Scientist: The target is a nuclease from Leptolyngbyaceae, possibly just one domain of it: MIAEEFKAQLEAACDDLWWSSEADYPVEMVWQAASQSQSDESDEAAEPTEITEAVVLQLAGCAAEASEPIGVENSVESVEIESFFEQALAPKPWHTAADKAQIAQLQHLKTLLANSLKNLQVYRCGEVEITALVLGFATDSIIAGVKTTLVET

The starting minibinder is: SNHSSNMKAKEIEEILDKAMEKVEKGIKLSDKDIELLDRIVEAMKKRPFMRSLVRYAKQVLRLAIPKNPEAKPLLERLLQ

Predicted structure:
């Protein structure tokens, strides 16, 4: 599990990949240094195993941080990984070869994430146009995964 | 969600599937079938849908033209 090699594989897996919900949106790589306060401070206090709601909102771009106008930001919802991917991976009889290639690439991405990231979770932020993040830890200090947009009316 | 919104992608897919079944059997689409296809085109012009579904709609319309010439202007609107 070499982080540099995984990052390159993740970038390649996201290349020209689209998430199809009611509309299509690109799948973008996430590669973010985690807050370091846990990994170096003390081995006595176990490091966190979860990505905080604040970090998720920052990565999603759903919150303009704490100083924004009140009552506007969405809560973060967590979703089961299999359920999240199930519909996007479902073939249809009317799919073209290009559609099938997209599904195959998406299946490869799912497998890559599951095999490479610790504590992999799906996070959703917003309504109607939902920012979806599939995130975990590539190392103790790196949050990695993917980000896309869903349309659910 | 409210029905004052537009058609959902699943509703569109179901309508297209039924129309395609008729087209594949060589059955002319009814006036009601054409009305539903018109609504699909209108919905797809108002907001984005997944491109595979838009492509499917175009294919159904294209294949319907020999028996339903009125499908041609619908296809032309969708191709804009």
């Amino acid at each position: 599990m070499i982080a540099e090699e995984f990052k390159a594989q993740l970038e390649a897996a996201c290349d020209d990949l689209w998430w199809s919900s009611e509309a299509d949106y690109p799948v973008e790589m996430v590669w973010q240094a985690a807050s370091q306060s846990q990994s170096d401070e003390s081995d006595e206090a176990a490091e966190p195993t979860e990505i905080t709601e604040a970090v998720v909102l920052q990565l999603a771009g759903c919150a303009a941080e704490a100083s924004e106008p009140i009552g506007v930001e969405n809560s973060v919802e967590s979703v089961e990984i299999e359920s999240f991917f199930e519909q996007a991976l479902a073939p249809k009889p009317w799919h073209t070869a290009a559609d099938k290639a997209q599904i195959a690439q998406l299946q490869h991405l799912k497998t890559l994430l599951a095999n490479s990231l610790k504590n992999l979770q799906v996070y959703r932020c917003g309504e109607v146009e939902i920012t979806a993040l599939v995130l975990g830890f590539a190392t103790d200090s790196i949050i990695a995964g993917v980000k896309t947009t869903l349309v659910e009316t | 969600s409210n029905h004052s919104s537009n058609m959902k992608a699943k509703e569109i897919e179901e309508i297209l599937d039924k129309a395609m079944e008729k087209v594949e059997k060589g059955i002319k689409l009814s006036d009601k079938d054409i009305e539903l296809l018109d609504r699909i085109v209108e919905a797809m012009k108002k907001r984005p849908f997944m491109r595979s579904l838009v492509r499917y709609a175009k294919q159904v319309l294209r294949l319907a033209i020999p028996k339903n010439p009125e499908a041609k202007p619908l296809l032309e609107r969708l191709l804009q």

Colleague: All the structures and binding effects here are computed predictions, not measurements.

Scientist: In the binder's first helix, A9 rests against target E22 and hydrogen-bonds to it through the backbone. S52, in helix 3, grazes target W94, H95 and D99. Is predicted binding gained or reduced with A9T+S52N?

Colleague: Greatly reduced, and the mutant can't be placed reliably. Both side chains grow, so crowding is possible. The starting design remains our template.

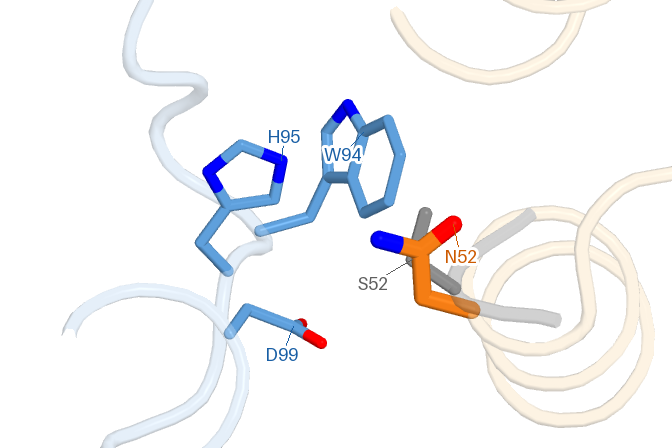
S52N near target W94, H95 and D99, with the old side chain gray, the new one orange and target residues blue. Here and below, any dashes link polar atoms that lie close in one sampled model; the text goes by what most predictions agree on, which may be fewer bonds.

Scientist: Binder loop residues K8 and F49 only skim the target. R51, in helix 3, lies against target W18 and holds target D24 by a salt bridge and a backbone hydrogen bond. Tighter or looser predicted binding after K8E+F49L+R51Y?

Colleague: Much looser, with no trustworthy pose. Losing two positive charges and adding a negative one probably suits this acidic patch poorly.

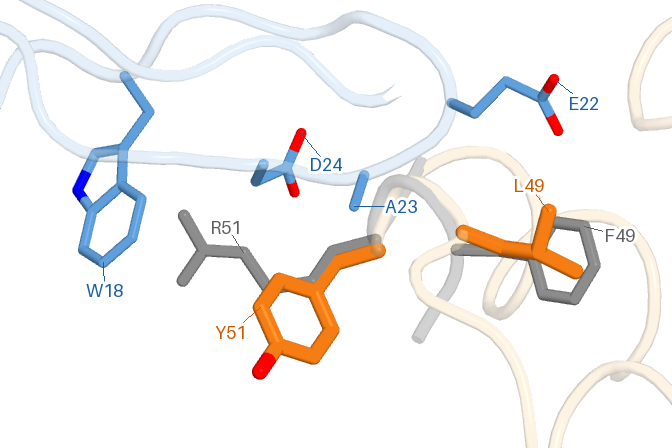
R51Y and F49L, overlaid on the earlier design's pose, with target W18, E22, A23 and D24.

Scientist: R51K would keep the charge beside target D24. Y56, also in helix 3, leans on target W94. Tell me whether R51K+Y56V affects modelled binding.

Colleague: It seems to: binding weakens sharply, and the pose is uncertain. Lysine lacks arginine's broad hydrogen-bonding tip, and valine may not reach the tryptophan. Either could matter.

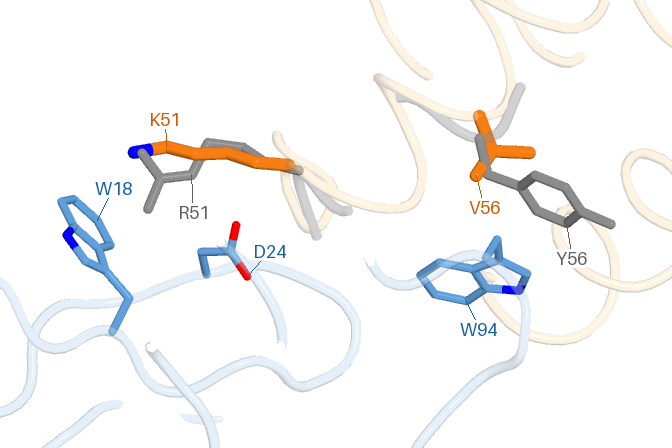
R51K and Y56V with target W18, D24 and W94.

Scientist: Binder H3 and K32 make no steady target contact. Loop residue M50 sits against target E22 and A23, sharing a backbone hydrogen bond with E22. Is predicted binding gained or reduced with H3N+K32R+M50N?

Colleague: Gained, by a wide margin, so this becomes the template. N50 keeps the backbone bond and the A23 contact, and adds a hydrogen bond to target S21's backbone. Binder F49 settles against target E22, though A9 and E13 each lose a hydrogen bond and R51 fits less closely against target D24. The other two positions still make no contact, so I suspect asparagine's amide helps pin the target loop, but it isn't tested alone.

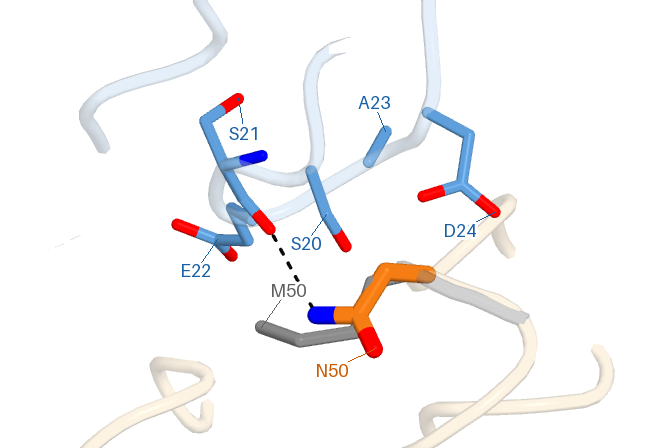
M50N beside target S20 through D24.

Scientist: Now N50 bonds to target S21, Y56 meets target W94, and P69, in helix 4, is off the interface. Tighter or looser predicted binding after N50S+Y56H+P69G?

Colleague: Far looser. H56 keeps its contact with target W94 and adds a hydrogen bond, but S50 loses the S21 bond, and F49 leaves target E22. Serine may be too short, and glycine may loosen the helix.

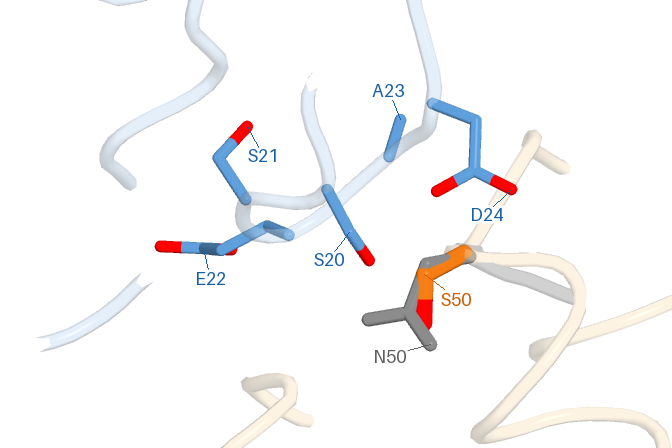
N50S beside target S20 through D24.

Scientist: In this template, K8 touches target T153 and hydrogen-bonds to its backbone. E13, in helix 1, contacts target W94 and forms a salt bridge with target K92, while loop residue R47 forms one with target E22. Tell me whether K8G+E13R+R47Y affects modelled binding.

Colleague: It seems to: binding weakens greatly, and no dependable pose emerges. Both salt bridges lose their binder partner, and R13 could repel target K92.

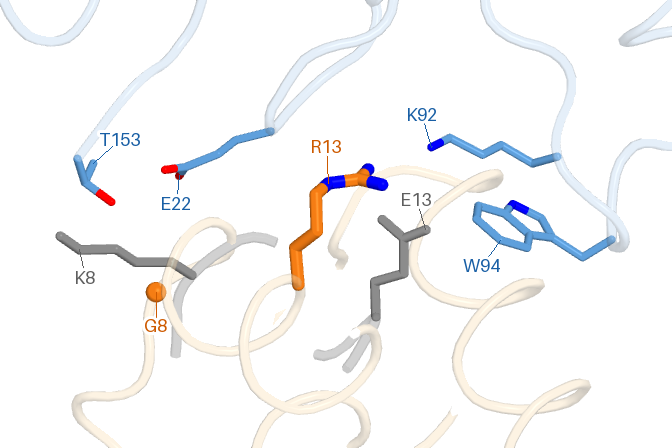
E13R and K8G with target E22, K92, W94 and T153.

Scientist: Binder M7 brushes target E22, R47 pairs with that same glutamate, and Y56 rests on target W94. Is predicted binding gained or reduced with M7I+R47L+Y56R?

Colleague: Heavily reduced, with the placement in doubt. Leucine can't pair with a carboxylate, and arginine may be a poor substitute for the ring at 56.

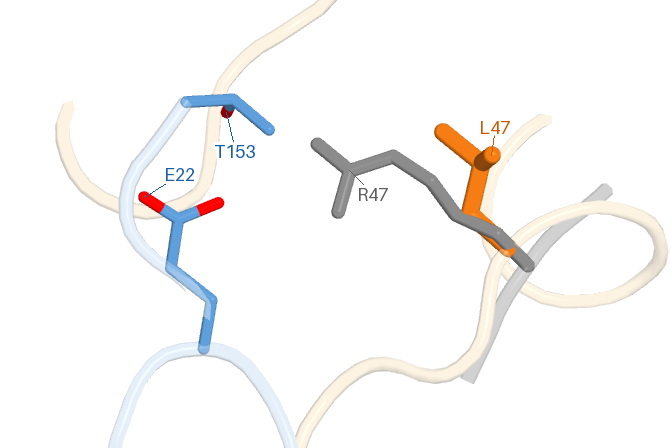
R47L with target E22 and T153.

Scientist: A9 sits against target E22, and E13 lies along target K92 and W94. Tighter or looser predicted binding after A9Y+E13D?

Colleague: Much looser. Y9 touches target S21 and E22, and D13 keeps the K92 salt bridge but loses the close fit against K92 and W94. Glutamate's length may matter as well as its charge, or tyrosine may be too bulky.

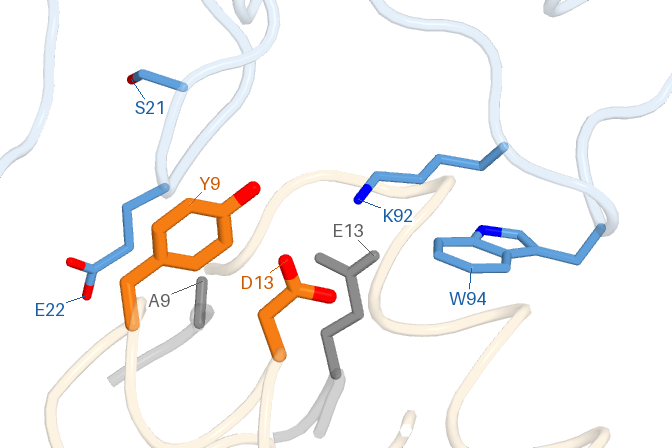
E13D and A9Y with target S21, E22, K92 and W94.

Scientist: E13 and R51 pair with target K92 and D24 respectively, and Y56 contacts target W94. Tell me whether E13Q+R51M+Y56I affects modelled binding.

Colleague: It seems to: binding drops steeply, and the complex can't be modelled with confidence. Neutral replacements rule out both salt bridges, a plausible cause, though a ring goes too.

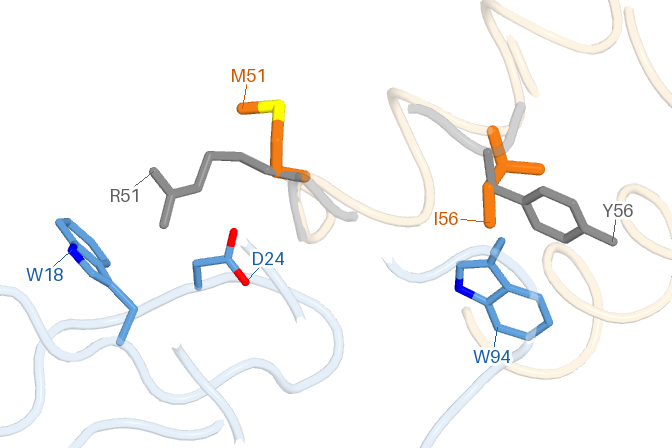
R51M and Y56I with target W18, D24 and W94.

Scientist: D17, in binder helix 1, hardly reaches target W94, whereas Y56 lies against it. Is predicted binding gained or reduced with D17L+Y56H?

Colleague: Gained, and this is the new template. L17 nestles against target P93 and W94, and H56 keeps the W94 contact. Binder S52 now hydrogen-bonds to that tryptophan instead of just touching it, and R51 closes up on target D24. E13 and F49 lose some packing. Leucine probably suits those two rings better than a charged aspartate does, though histidine may contribute.

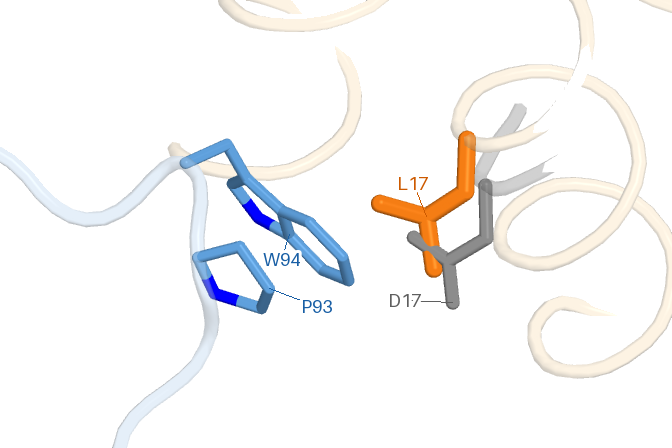
D17L with target P93 and W94.

Scientist: V23, in helix 1, has no steady target contact. N50 holds target S21 through A23, and H56 meets target W94. Tighter or looser predicted binding after V23A+N50S+H56Y?

Colleague: Looser. Tyrosine still touches target W94, but S50 keeps only the backbone bond to target E22. Both serine mutants lose the S21 bond, which points to asparagine's value without isolating it.

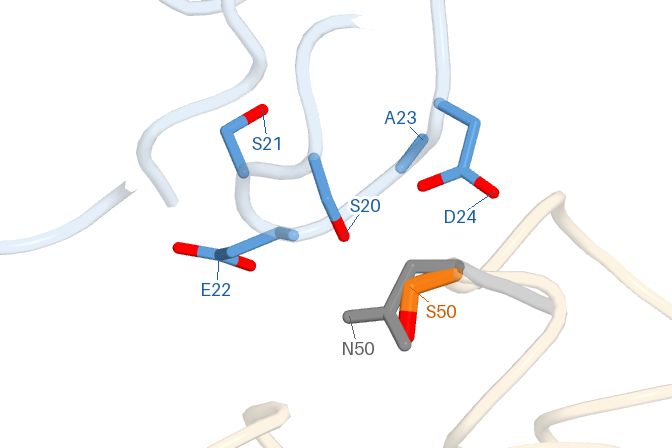
N50S beside target S20 through D24.

Scientist: E13 pairs with target K92, and L17 covers target P93 and W94. Tell me whether E13Q+L17K affects modelled binding.

Colleague: It seems to: binding weakens. Q13 still touches target W94 but has no salt bridge, and K17 makes no lasting contact. Binder S52 and L53 also let go of W94, and R51 eases off target D24. The pocket around the tryptophan apparently loosens.

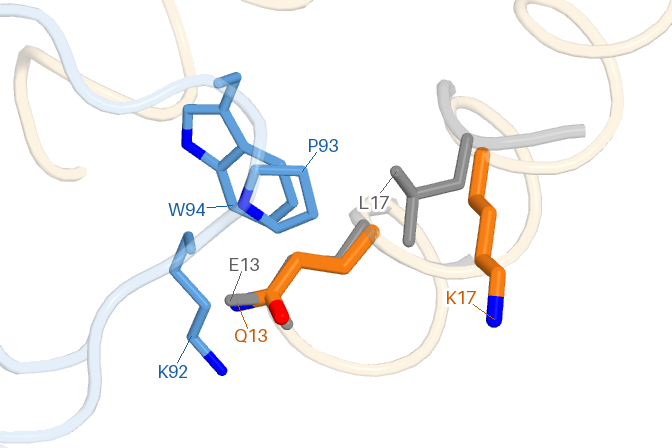
E13Q and L17K with target K92, P93 and W94.

Scientist: In the binder loop, R47 pairs with target E22, F49 skims target E22 and A23, and N50 bonds to target S21 and E22. Is predicted binding gained or reduced with R47K+F49Y+N50E?

Colleague: Greatly reduced. K47 loses the salt bridge despite its charge, and Y49 remains marginal. E50 touches target S20, A23 and D24, but gives up the S21 bond and brings a negative charge near D24, where repulsion is likely.

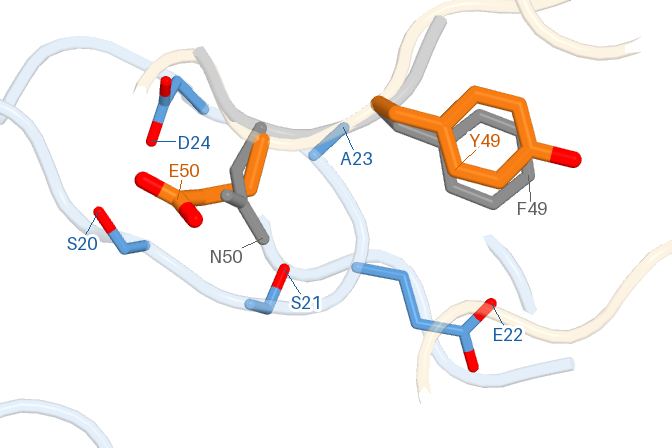
N50E and F49Y beside target S20 through D24.

Scientist: L17 lies on target P93 and W94, F49 is at the fringe, and S52 hydrogen-bonds to target W94. Tighter or looser predicted binding after L17F+F49Y+S52H?

Colleague: Far looser. H52 touches target W94 and bonds to target D99, and R51 gains a salt bridge to D99 but leaves target W18. Y49 stays peripheral, F17 loses contact, and E13 releases target K92 and W94. The larger rings may displace helix 1.

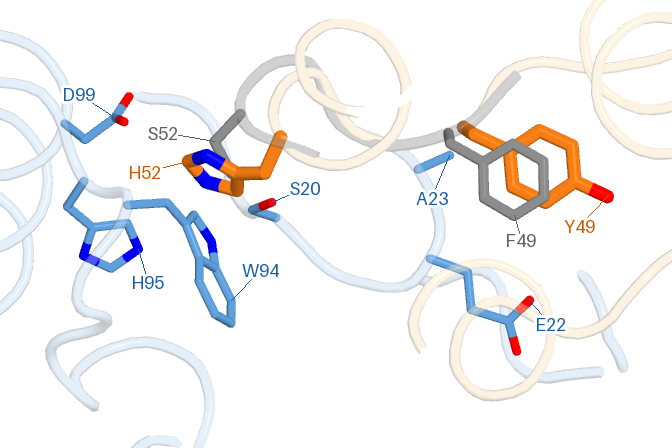
S52H and F49Y with target S20, E22, A23, W94, H95 and D99.

Scientist: K8 touches target T153 and H56 touches target W94. R55, in helix 3, rests on target T96 and forms a salt bridge with target D99. Tell me whether K8T+R55Q+H56M affects modelled binding.

Colleague: It seems to: binding weakens considerably. M56 keeps its contact, but T8 only grazes the target and Q55 disengages. L17 also slips off target P93, and R51 packs less well. Losing the charge pair with D99 is one likely cost.

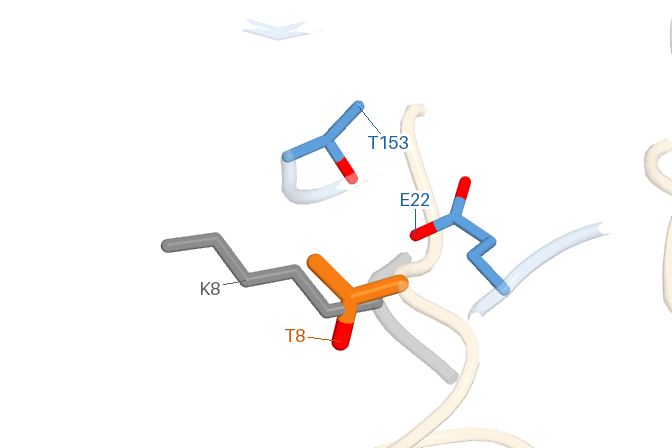
K8T with target E22 and T153.

Scientist: L53, in helix 3, sits against target W94, while R55 holds target T96 and D99. Is predicted binding gained or reduced with L53I+R55H?

Colleague: Reduced. I53 still meets the tryptophan, but H55 scarcely reaches target T96 and forms no salt bridge. Histidine is shorter and mostly neutral, which could explain the decline.

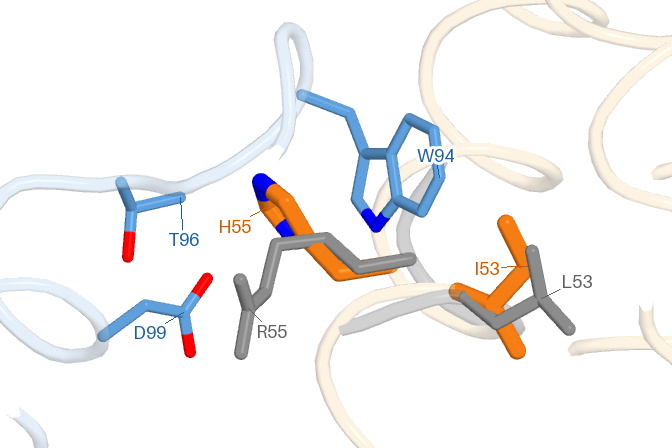
R55H and L53I with target W94, T96 and D99.

Scientist: A9 adjoins target E22, L17 spans target P93 and W94, and R55 pairs with target D99. Tighter or looser predicted binding after A9D+L17M+R55Y?

Colleague: Much looser. D9 puts a like charge beside target E22, M17 reaches only W94, and Y55 keeps target T96 without the salt bridge. Binder S52 picks up a bond to target D99, while L53 leaves W94. Poorer charge matching probably contributes.

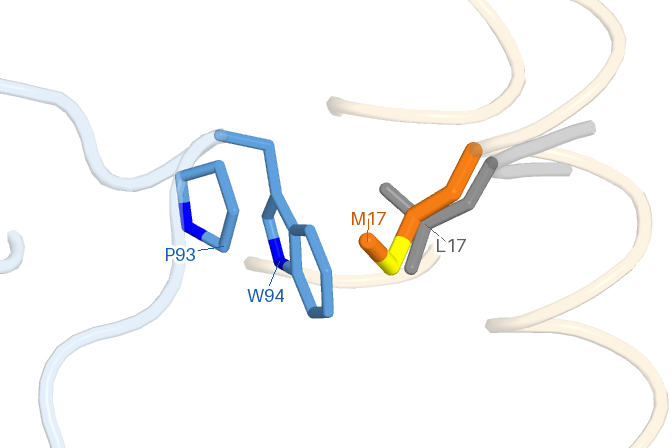
L17M with target P93 and W94.

Scientist: F49 brushes target E22 and A23, R51 engages target W18 and D24, and R55 engages target T96 and D99. Tell me whether F49L+R51H+R55K affects modelled binding.

Colleague: It seems to: binding weakens greatly. L49 stays marginal, and K55 keeps the D99 salt bridge and hydrogen-bonds to T96. H51 bonds to target D24 and D99 but loses the D24 salt bridge and the W18 contact, making it the likeliest cause.

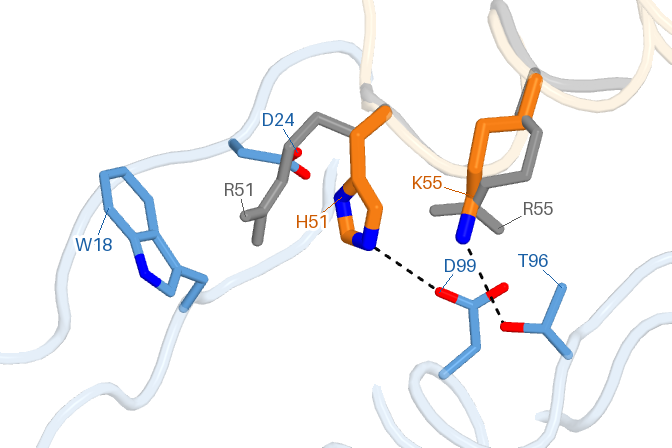
R51H and R55K with target W18, D24, T96 and D99.

Scientist: Which design comes out best overall?

Colleague: The template carrying H3N+D17L+K32R+M50N+Y56H. Its predicted binding is far better than the start's, and its interface is modelled confidently. The sequence is: SNNSSNMKAKEIEEILLKAMEKVEKGIKLSDRDIELLDRIVEAMKKRPFNRSLVRHAKQVLRLAIPKNPEAKPLLERLLQ

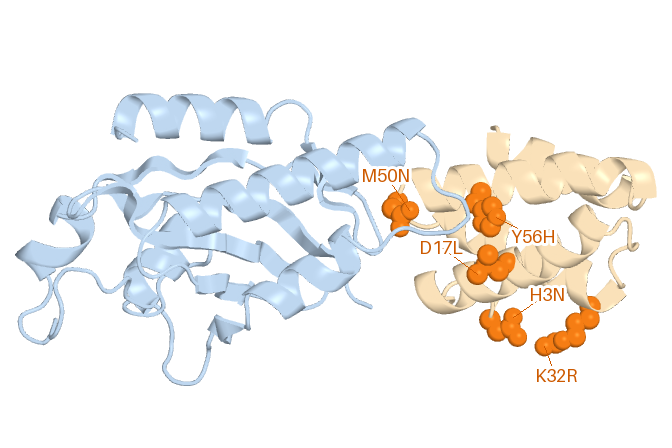
The final complex, with the target pale blue, the binder pale orange and side chains that differ from the start as orange spheres.

Scientist: So what does this target want from a binder?

Colleague: The mutations came in groups, so each preference is an inference. Along the target's acidic stretch, the predictions favor binder arginines at 47 and 51 for E22 and D24, with R51 also covering target W18. They favor asparagine at 50, bonding to the target's backbone, a small alanine at 9, and lysine at 8 against target T153.

Around target W94, they favor binder leucines at 17 and 53, a small serine at 52 for the hydrogen bond, and a ring at 56, histidine in the best design. On either side, binder E13 pairs with target K92, and a long positive side chain at 55 pairs with target D99.

They argue against acidic residues at binder positions 9 and 50, extra bulk at 9 or 52, and lysine or phenylalanine at 17. They also discourage shortening or neutralizing the salt-bridging side chains, since keeping the charge alone may not be enough.